Client: The target is an MmcQ/YjbR family DNA-binding protein from Bacillota: MNKKELAAHCLTQTGAREDYPFGPDPLVMKVASKMFALISDEGGFDNIALKCEPETAYLLRQQYAAVKPGYHLNKQHWNTVVMDGTVPDEEIRAMIDHSYALVARKLTRAEKQSLGL

The starting design is a 65-residue minibinder: SRRRTLARLRRMDRGAKKFRKKRARLERRIAKAEKAGSAEAAVLKRELKIAMERFIQEWLRLLDD

Predicted structure:
């Protein structure tokens, strides 16, 4: 997947939107006031940082060389997935869905209700 | 409360605007240094990387409040 395809899948999530607090890159994917993905082309490859439980994040890094400690982020809870072609697209989509779910679960009751969650 | 949440979001937006201005200035200096073949380009790229790291971490901290 490339940066455009990554953003497109993120935007399939309820209430997902783009934000550019840092400039044109990296791209922030948000739900309400929370980030669930950080999309960049830093380092010459498209990449996406995604939230994950610490134990699962560690296991994914062992399974895939393309899965690295989150760039710019808390390394316990965030992985960066490099788009080098070695992680299946369906698994990348599942990681996006999981990151969104973790973040959306922590929204306030009012935010969840406003979004229909 | 809604007032506290809105104030936090406004502070984050002001911080992001300030950071984007700093980034633009550093990027212009990097481009100038690269055209001149100056070793300063590497120093400025490192400075930008550090500034980005600090700002992303602080911005995420404010989101968690």

How does it sit?

Consultant: The binder's first helix lays Ala16, Phe19, Arg20 and Arg23 against the target loop around Pro21 and Phe22. Its second helix meets that loop too, and reaches the target's Val28, Met35, His72 and Leu73. However plausible, all these structures and binding effects are computed, not measured.

Client: The first candidate changes binder arginine 20 to leucine and glutamate 53 to serine. Arg20 lies along target residues 21 to 23, hydrogen bonding to Pro21's backbone; Glu53 bonds to target His72. Is this harmful or helpful?

Consultant: Harmful, the prediction suggests, and no reliable pose emerges. Leucine cannot make arginine's side-chain hydrogen bond, which may matter, but either replacement could be responsible.

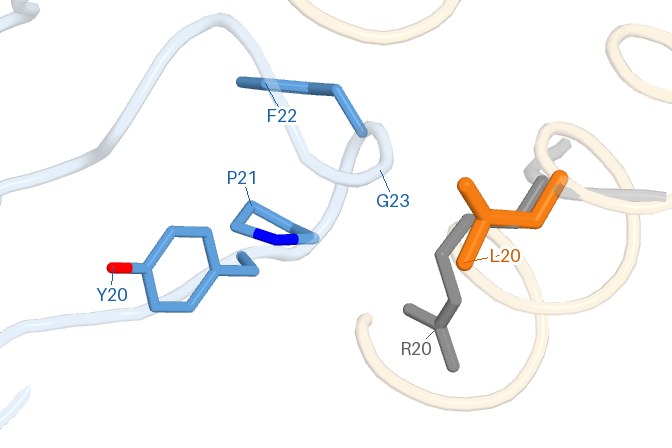
Arginine 20 to leucine, overlaid on the earlier pose near target Pro21 and Phe22, with the old side chain gray, the new orange and target residues blue. The close-ups each come from a single predicted structure, whose polar contacts are dashed; the text counts only contacts that most of the models share.

Client: Binder Phe19 touches target Phe22, and Arg23 bonds to the target backbone at Phe22 and Asp25. Does changing phenylalanine 19 to isoleucine and arginine 23 to lysine leave affinity intact?

Consultant: No, predicted affinity drops, and the placement is uncertain. The loop may need the aromatic ring, arginine's several hydrogen bond donors, or both.

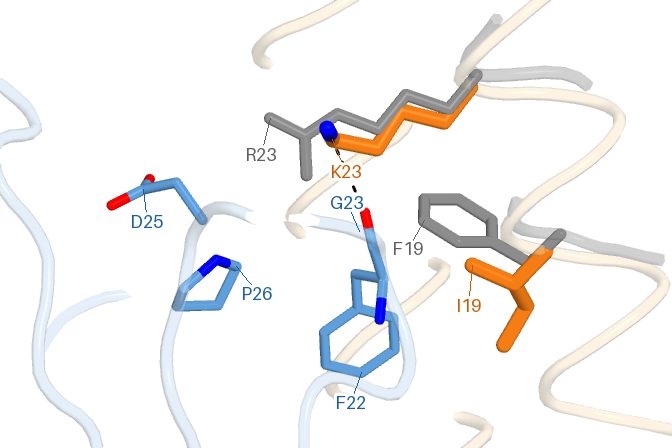
Arginine 23 to lysine and phenylalanine 19 to isoleucine, near target Phe22 and Asp25.

Client: Trp59, on the binder's second helix, contacts target Pro21, Phe22 and Val28. How does tryptophan 59 to tyrosine compare with the reference, our best design so far?

Consultant: It is predicted to outperform the reference, and takes its place. Tyr59 keeps Pro21 and Phe22 but loses Val28, while binder Leu63 gains target Lys30. A smaller polar ring may fit more comfortably here.

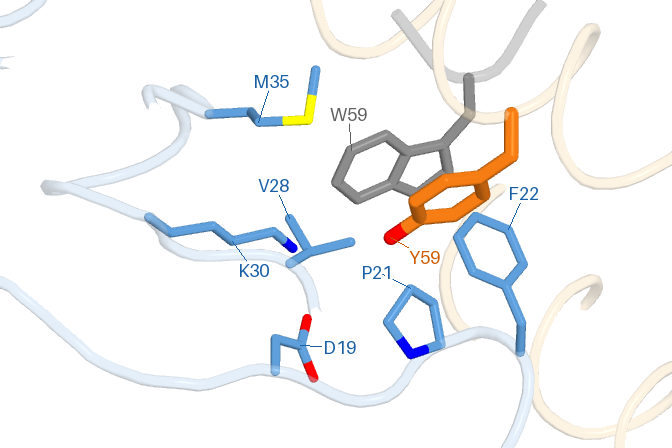
Tryptophan 59 to tyrosine, near target Pro21, Phe22, Val28 and Lys30.

Client: Binder Arg2 has no lasting contact, while Ile56 meets target Phe22, Pro26 and His72. Give a verdict on arginine 2 to aspartate with isoleucine 56 to valine: tighter, looser or the same?

Consultant: Much looser in the prediction, with no dependable pose. Trimming a central hydrophobic side chain seems the likelier cause, though the charge reversal could contribute.

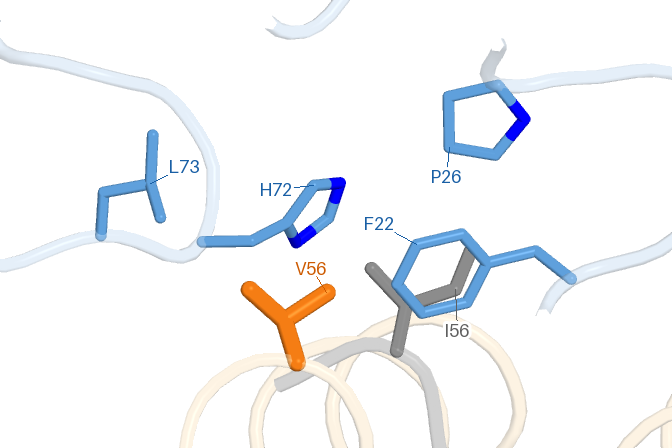
Isoleucine 56 to valine, near target Phe22, Pro26 and His72.

Client: Binder Glu53 now only grazes target His72, and Leu60 rests against target Phe22, Met35, Leu38 and Leu73. Is glutamate 53 to serine with leucine 60 to glutamate harmful or helpful?

Consultant: Very helpful, by the prediction, and both carry forward. Ser53 lies against His72 and hydrogen bonds to it. Glu60 keeps Met35 and Leu73 and adds a hydrogen bond to target Trp78. Both seem to supply well-placed polar partners, though their shares cannot be separated.

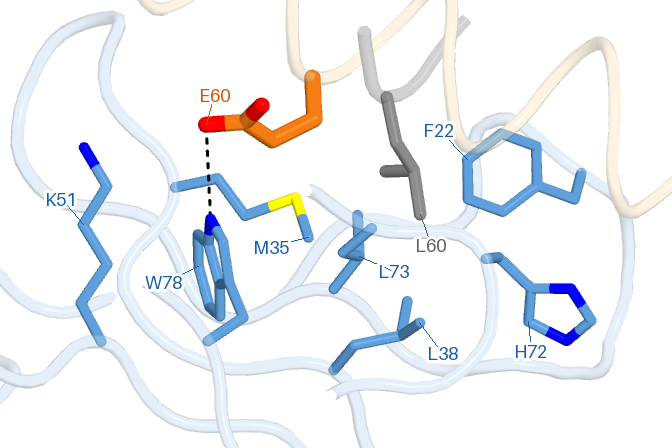
Leucine 60 to glutamate, near target Met35, Lys51, Leu73 and Trp78.

Client: Binder Arg20 still holds the target's Pro21 loop, and Ile56 still meets target Phe22, Pro26 and His72. Does arginine 20 to asparagine with isoleucine 56 to tryptophan leave affinity intact?

Consultant: No, computed affinity drops sharply, and no clear arrangement results. Asparagine may be too short to hold the loop, and tryptophan too bulky for the centre.

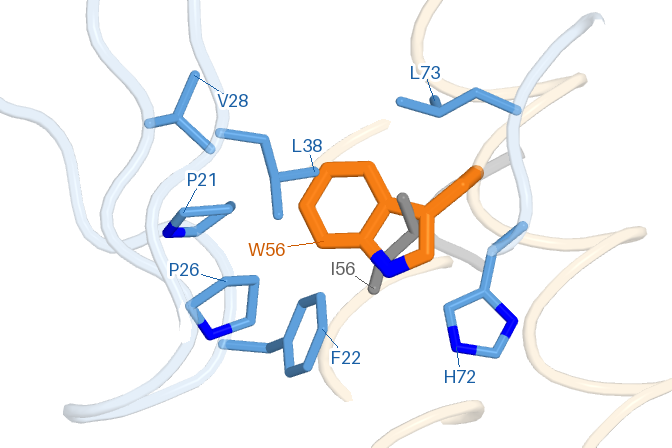
Isoleucine 56 to tryptophan, near target Phe22, Leu38 and His72.

Client: Binder Ala16 touches target Pro21; Tyr59 touches target Pro21 and Phe22 and now bonds to Lys30. How does alanine 16 to leucine with tyrosine 59 to glutamine compare with the reference?

Consultant: It falls far short in predicted affinity. Without a trustworthy pose, crowding at 16 and lost ring packing at 59 are only possibilities.

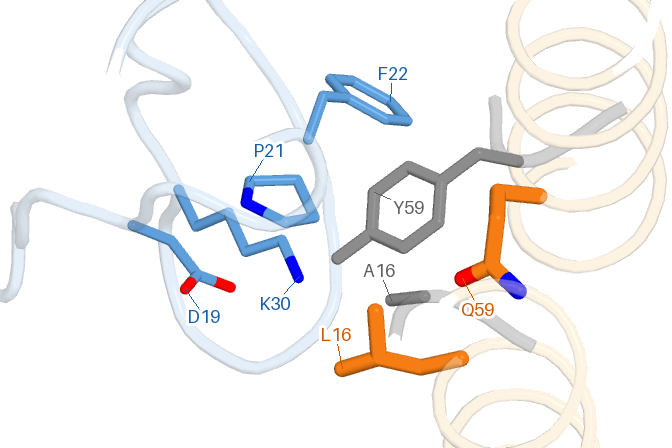
Tyrosine 59 to glutamine and alanine 16 to leucine, near target Pro21, Phe22 and Lys30.

Client: Binder Ile56 sits among target Phe22, Pro26 and His72, and Gln57 just brushes that histidine. Your verdict on isoleucine 56 to leucine with glutamine 57 to serine?

Consultant: Much looser, as modelled. Leu56 trades Pro26 for target Leu38 and Ser57 bonds to His72's backbone, but binder Arg20 loses packing against target Pro21 and Gly23. Different branching at 56 might shift the binder, although the serine could also matter.

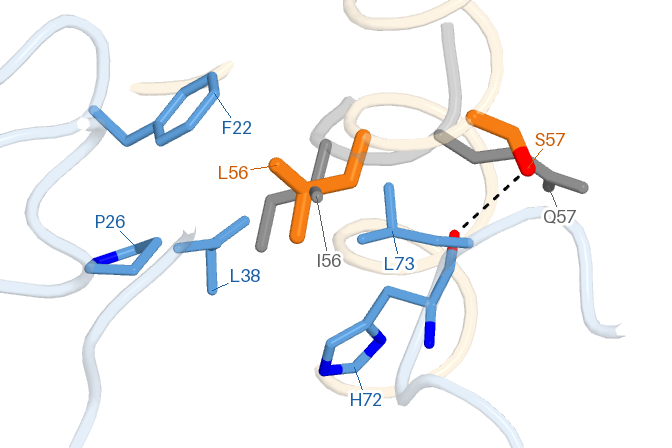
Isoleucine 56 to leucine and glutamine 57 to serine, near target Phe22, Leu38 and His72.

Client: Is alanine 16 to isoleucine alone, where the first helix touches target Pro21, harmful or helpful?

Consultant: Very harmful, according to the prediction. Ile16 still touches Pro21, but binder Arg20 stops packing against target Pro21 and Phe22, and new hydrogen bonds elsewhere do not compensate. Alanine's small size probably lets the helix sit close to the loop.

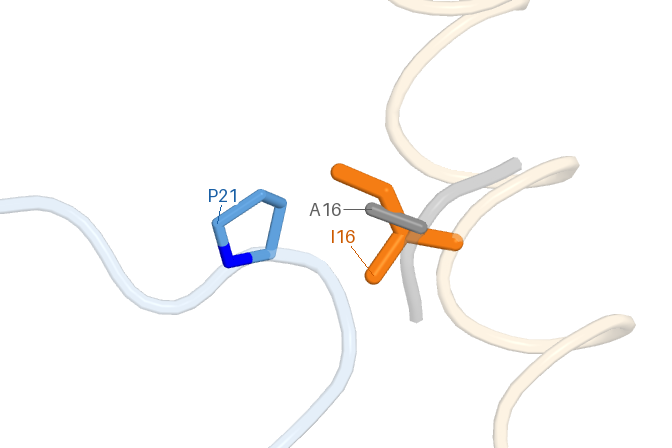
Alanine 16 to isoleucine, beside target Pro21.

Client: Near the binder's end, Leu63 touches target Met35 and bonds through its backbone to target Lys34. Does leucine 63 to glycine leave affinity intact?

Consultant: No, predicted affinity actually increases, so Gly63 joins the reference. Its backbone bonds to target Ser33 and Lys34, and binder Arg8 and Met12 also reach Ser33. Glycine usually costs helix stability, but here shedding the side chain may allow a closer approach.

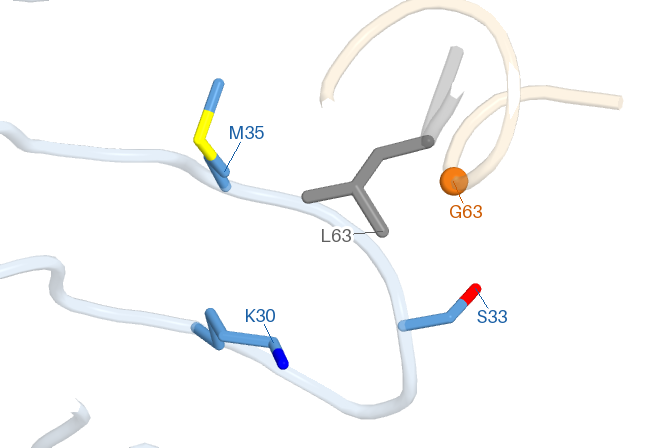
Leucine 63 to glycine, near target Lys30, Ser33 and Met35.

Client: Binder Met52 now leans on target His72. I would like to know how methionine 52 to asparagine compares with the reference.

Consultant: Its expected affinity falls short. Asn52 makes no stable contact, and binder Arg23 loses its bond to target Asp25, despite new first-helix contacts with target Glu111. Methionine's long nonpolar chain probably covers the histidine better.

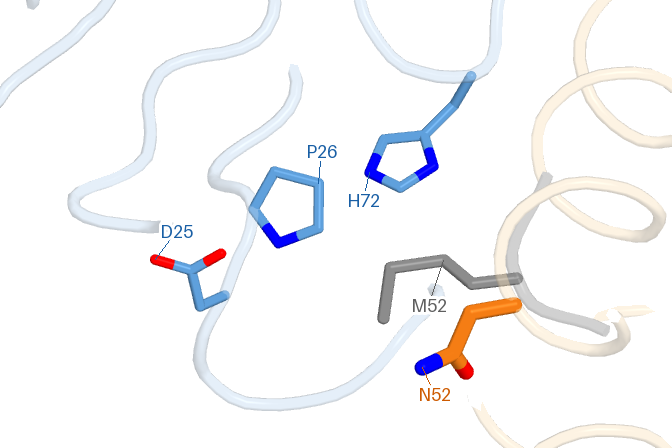
Methionine 52 to asparagine, near target Asp25, Pro26 and His72.

Client: Binder Ser53 touches and hydrogen bonds to target His72. Serine 53 to threonine: tighter, looser or the same?

Consultant: About the same in the prediction, so serine stays. Thr53 keeps both interactions, suggesting that the shared hydroxyl matters and the extra methyl adds little.

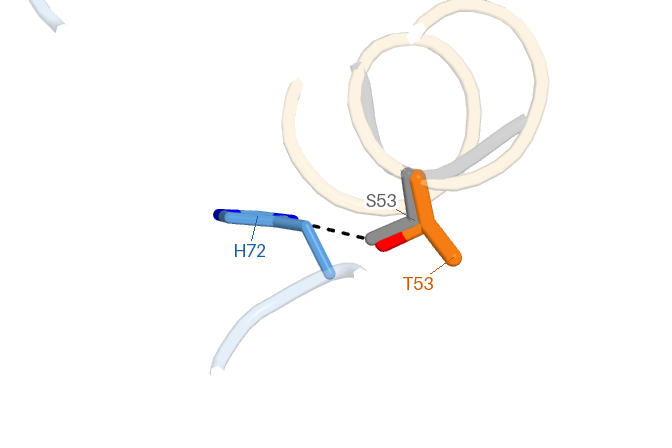
Serine 53 to threonine, beside target His72.

Client: Binder Gly63 makes backbone bonds to target Ser33 and Lys34. Is glycine 63 to tyrosine harmful or helpful?

Consultant: Harmful, as computed. Tyr63 lies against both residues but bonds only to Lys34, and binder Asp64 loses its salt bridge to target Lys51. The ring may prop the helix end away.

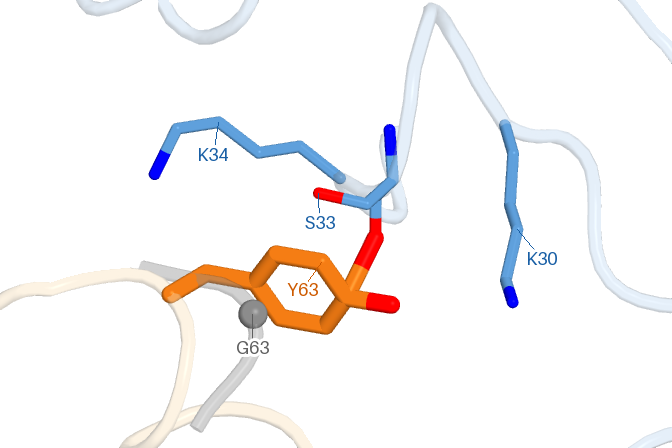
Glycine 63 to tyrosine, near target Lys30, Ser33 and Lys34.

Client: Binder Lys49 hardly reaches target Glu42 and His72, and Phe55 only skims target Phe22. Does lysine 49 to serine with phenylalanine 55 to glutamate leave affinity intact?

Consultant: No, modelled affinity actually rises, and both enter the reference. Ser49 merely grazes His72, while Glu55 settles against Phe22. These modest contact changes do not explain the gain or show which replacement supplies it.

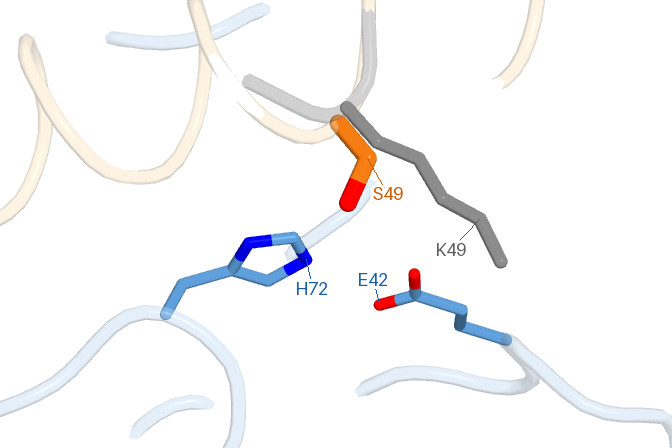
Lysine 49 to serine, near target Glu42 and His72.

Client: Binder Ile56 now nestles among target Phe22, Leu38, His72 and Leu73, and Gly63 bonds to target Ser33. How does isoleucine 56 to phenylalanine with glycine 63 to leucine compare?

Consultant: It is predicted to fall far below the reference. Phe56 adds target Pro26 and Leu63 touches target Ser33 and Met35, but binder Gln57 and Asp64 each lose a contact. Extra bulk can touch more of the target yet fit less well, as may happen here.

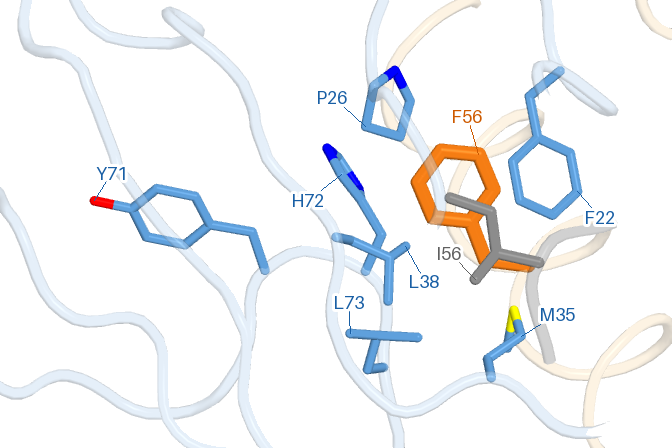
Isoleucine 56 to phenylalanine, near target Phe22, Pro26, Leu38, His72 and Leu73.

Client: Binder Arg20 bonds to target Pro21's backbone and covers Pro21 through Gly23; Glu55 meets target Phe22. Your verdict on arginine 20 to phenylalanine with glutamate 55 to valine?

Consultant: Looser, by the prediction. Val55 keeps Phe22, but Phe20 touches only Gly23. Losing arginine's hydrogen bond and reach is a plausible cause, though the valine's effect is not isolated.

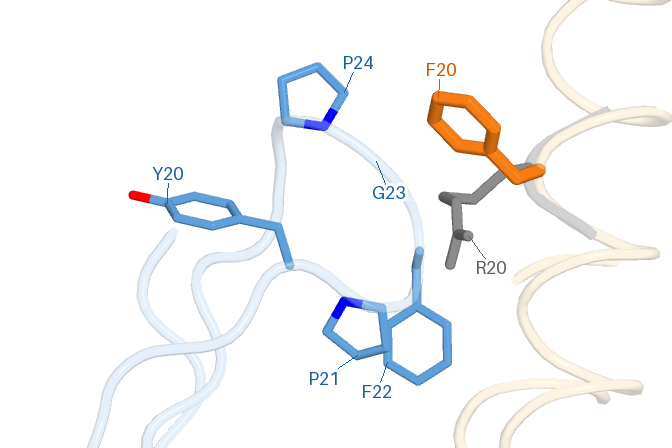
Arginine 20 to phenylalanine, near target Pro21, Phe22 and Gly23.

Client: Binder Tyr59 contacts target Pro21 and Phe22 and bonds to Lys30, while Gly63 bonds to target Ser33. Is tyrosine 59 to tryptophan with glycine 63 to threonine harmful or helpful?

Consultant: Harmful, the modelling suggests. Trp59 gains target Met35 but loses the Lys30 bond, and Thr63 bonds to target Lys34 instead of Ser33. Either position may be overfilled.

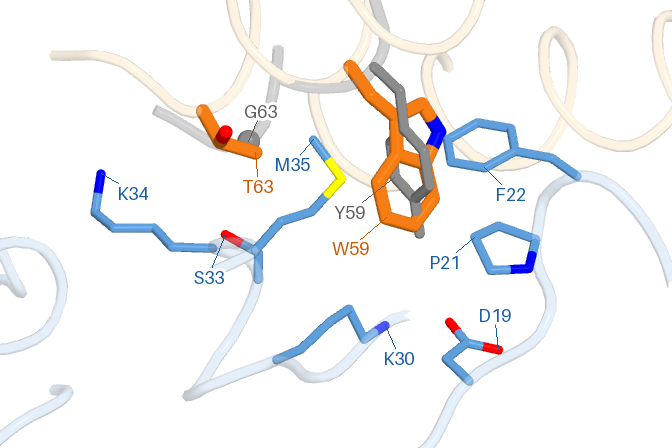
Tyrosine 59 to tryptophan and glycine 63 to threonine, near target Phe22, Lys30, Ser33 and Lys34.

Client: Does glycine 63 to alanine, at that same contact with target Ser33, leave affinity intact?

Consultant: Yes, predicted affinity is essentially intact, and the reference keeps glycine. Ala63's backbone bonds to target Lys34, and binder Asp64 forms a salt bridge with that lysine. There seems to be room for a methyl group.

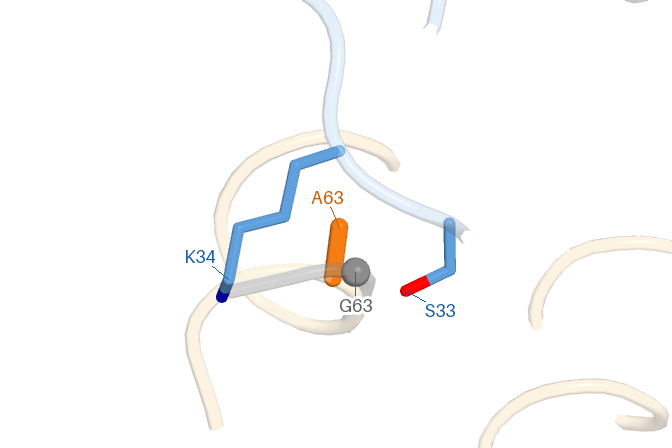
Glycine 63 to alanine, near target Ser33 and Lys34.

Client: Binder Tyr59 still links target Pro21, Phe22 and Lys30. Binder Glu60 touches target Met35, bonds to Trp78 and pairs with Lys51. How does tyrosine 59 to histidine with glutamate 60 to aspartate compare?

Consultant: It closely matches the reference in computed affinity, without displacing it. His59 keeps the loop packing and the Lys30 bond; Asp60 keeps Met35 and Trp78 but lacks the salt bridge. A polar ring and a carboxylate seem to preserve most of the useful chemistry.

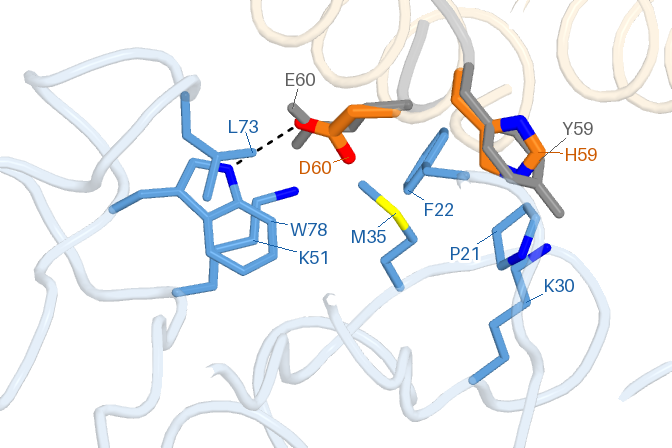
Tyrosine 59 to histidine and glutamate 60 to aspartate, near target Phe22, Lys30, Lys51 and Trp78.

Client: Which design comes out best overall?

Consultant: The one combining lysine 49 to serine, glutamate 53 to serine, phenylalanine 55 to glutamate, tryptophan 59 to tyrosine, leucine 60 to glutamate and leucine 63 to glycine. It is predicted to bind far better than the start, with a confidently modelled interface.

Its sequence is: SRRRTLARLRRMDRGAKKFRKKRARLERRIAKAEKAGSAEAAVLKRELSIAMSREIQEYERLGDD

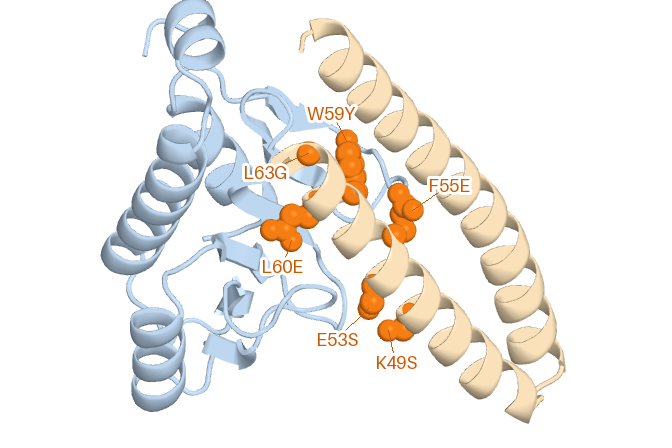
The final complex, with the target pale blue, the binder pale orange and side chains that differ from the start as orange spheres.

Client: What does this target want from a binder?

Consultant: On the binder's first helix, the predictions favor a small Ala16 against target Pro21, Phe19 against target Phe22, and arginines at 20 and 23 bonding to that loop's backbone.

On the second helix, they favor Ile56 in the hydrophobic centre, with Met52 and a small hydroxyl side chain at 53 against target His72. Binder position 59 suits a polar ring that reaches target Lys30, position 60 a carboxylate facing target Trp78, and position 63 glycine or alanine. Binder Ser49 and Glu55 are favored as a pair, for unclear reasons.

The predictions discourage bulk at 16 or 63, a short polar residue at 52, and giving up the loop-binding arginines. Every candidate that alters Ile56 is predicted to bind far worse. The evidence for 19, 20, 23, 56 and 60 comes only from paired replacements, so those preferences are less certain than the one for small residues at 16 and 63.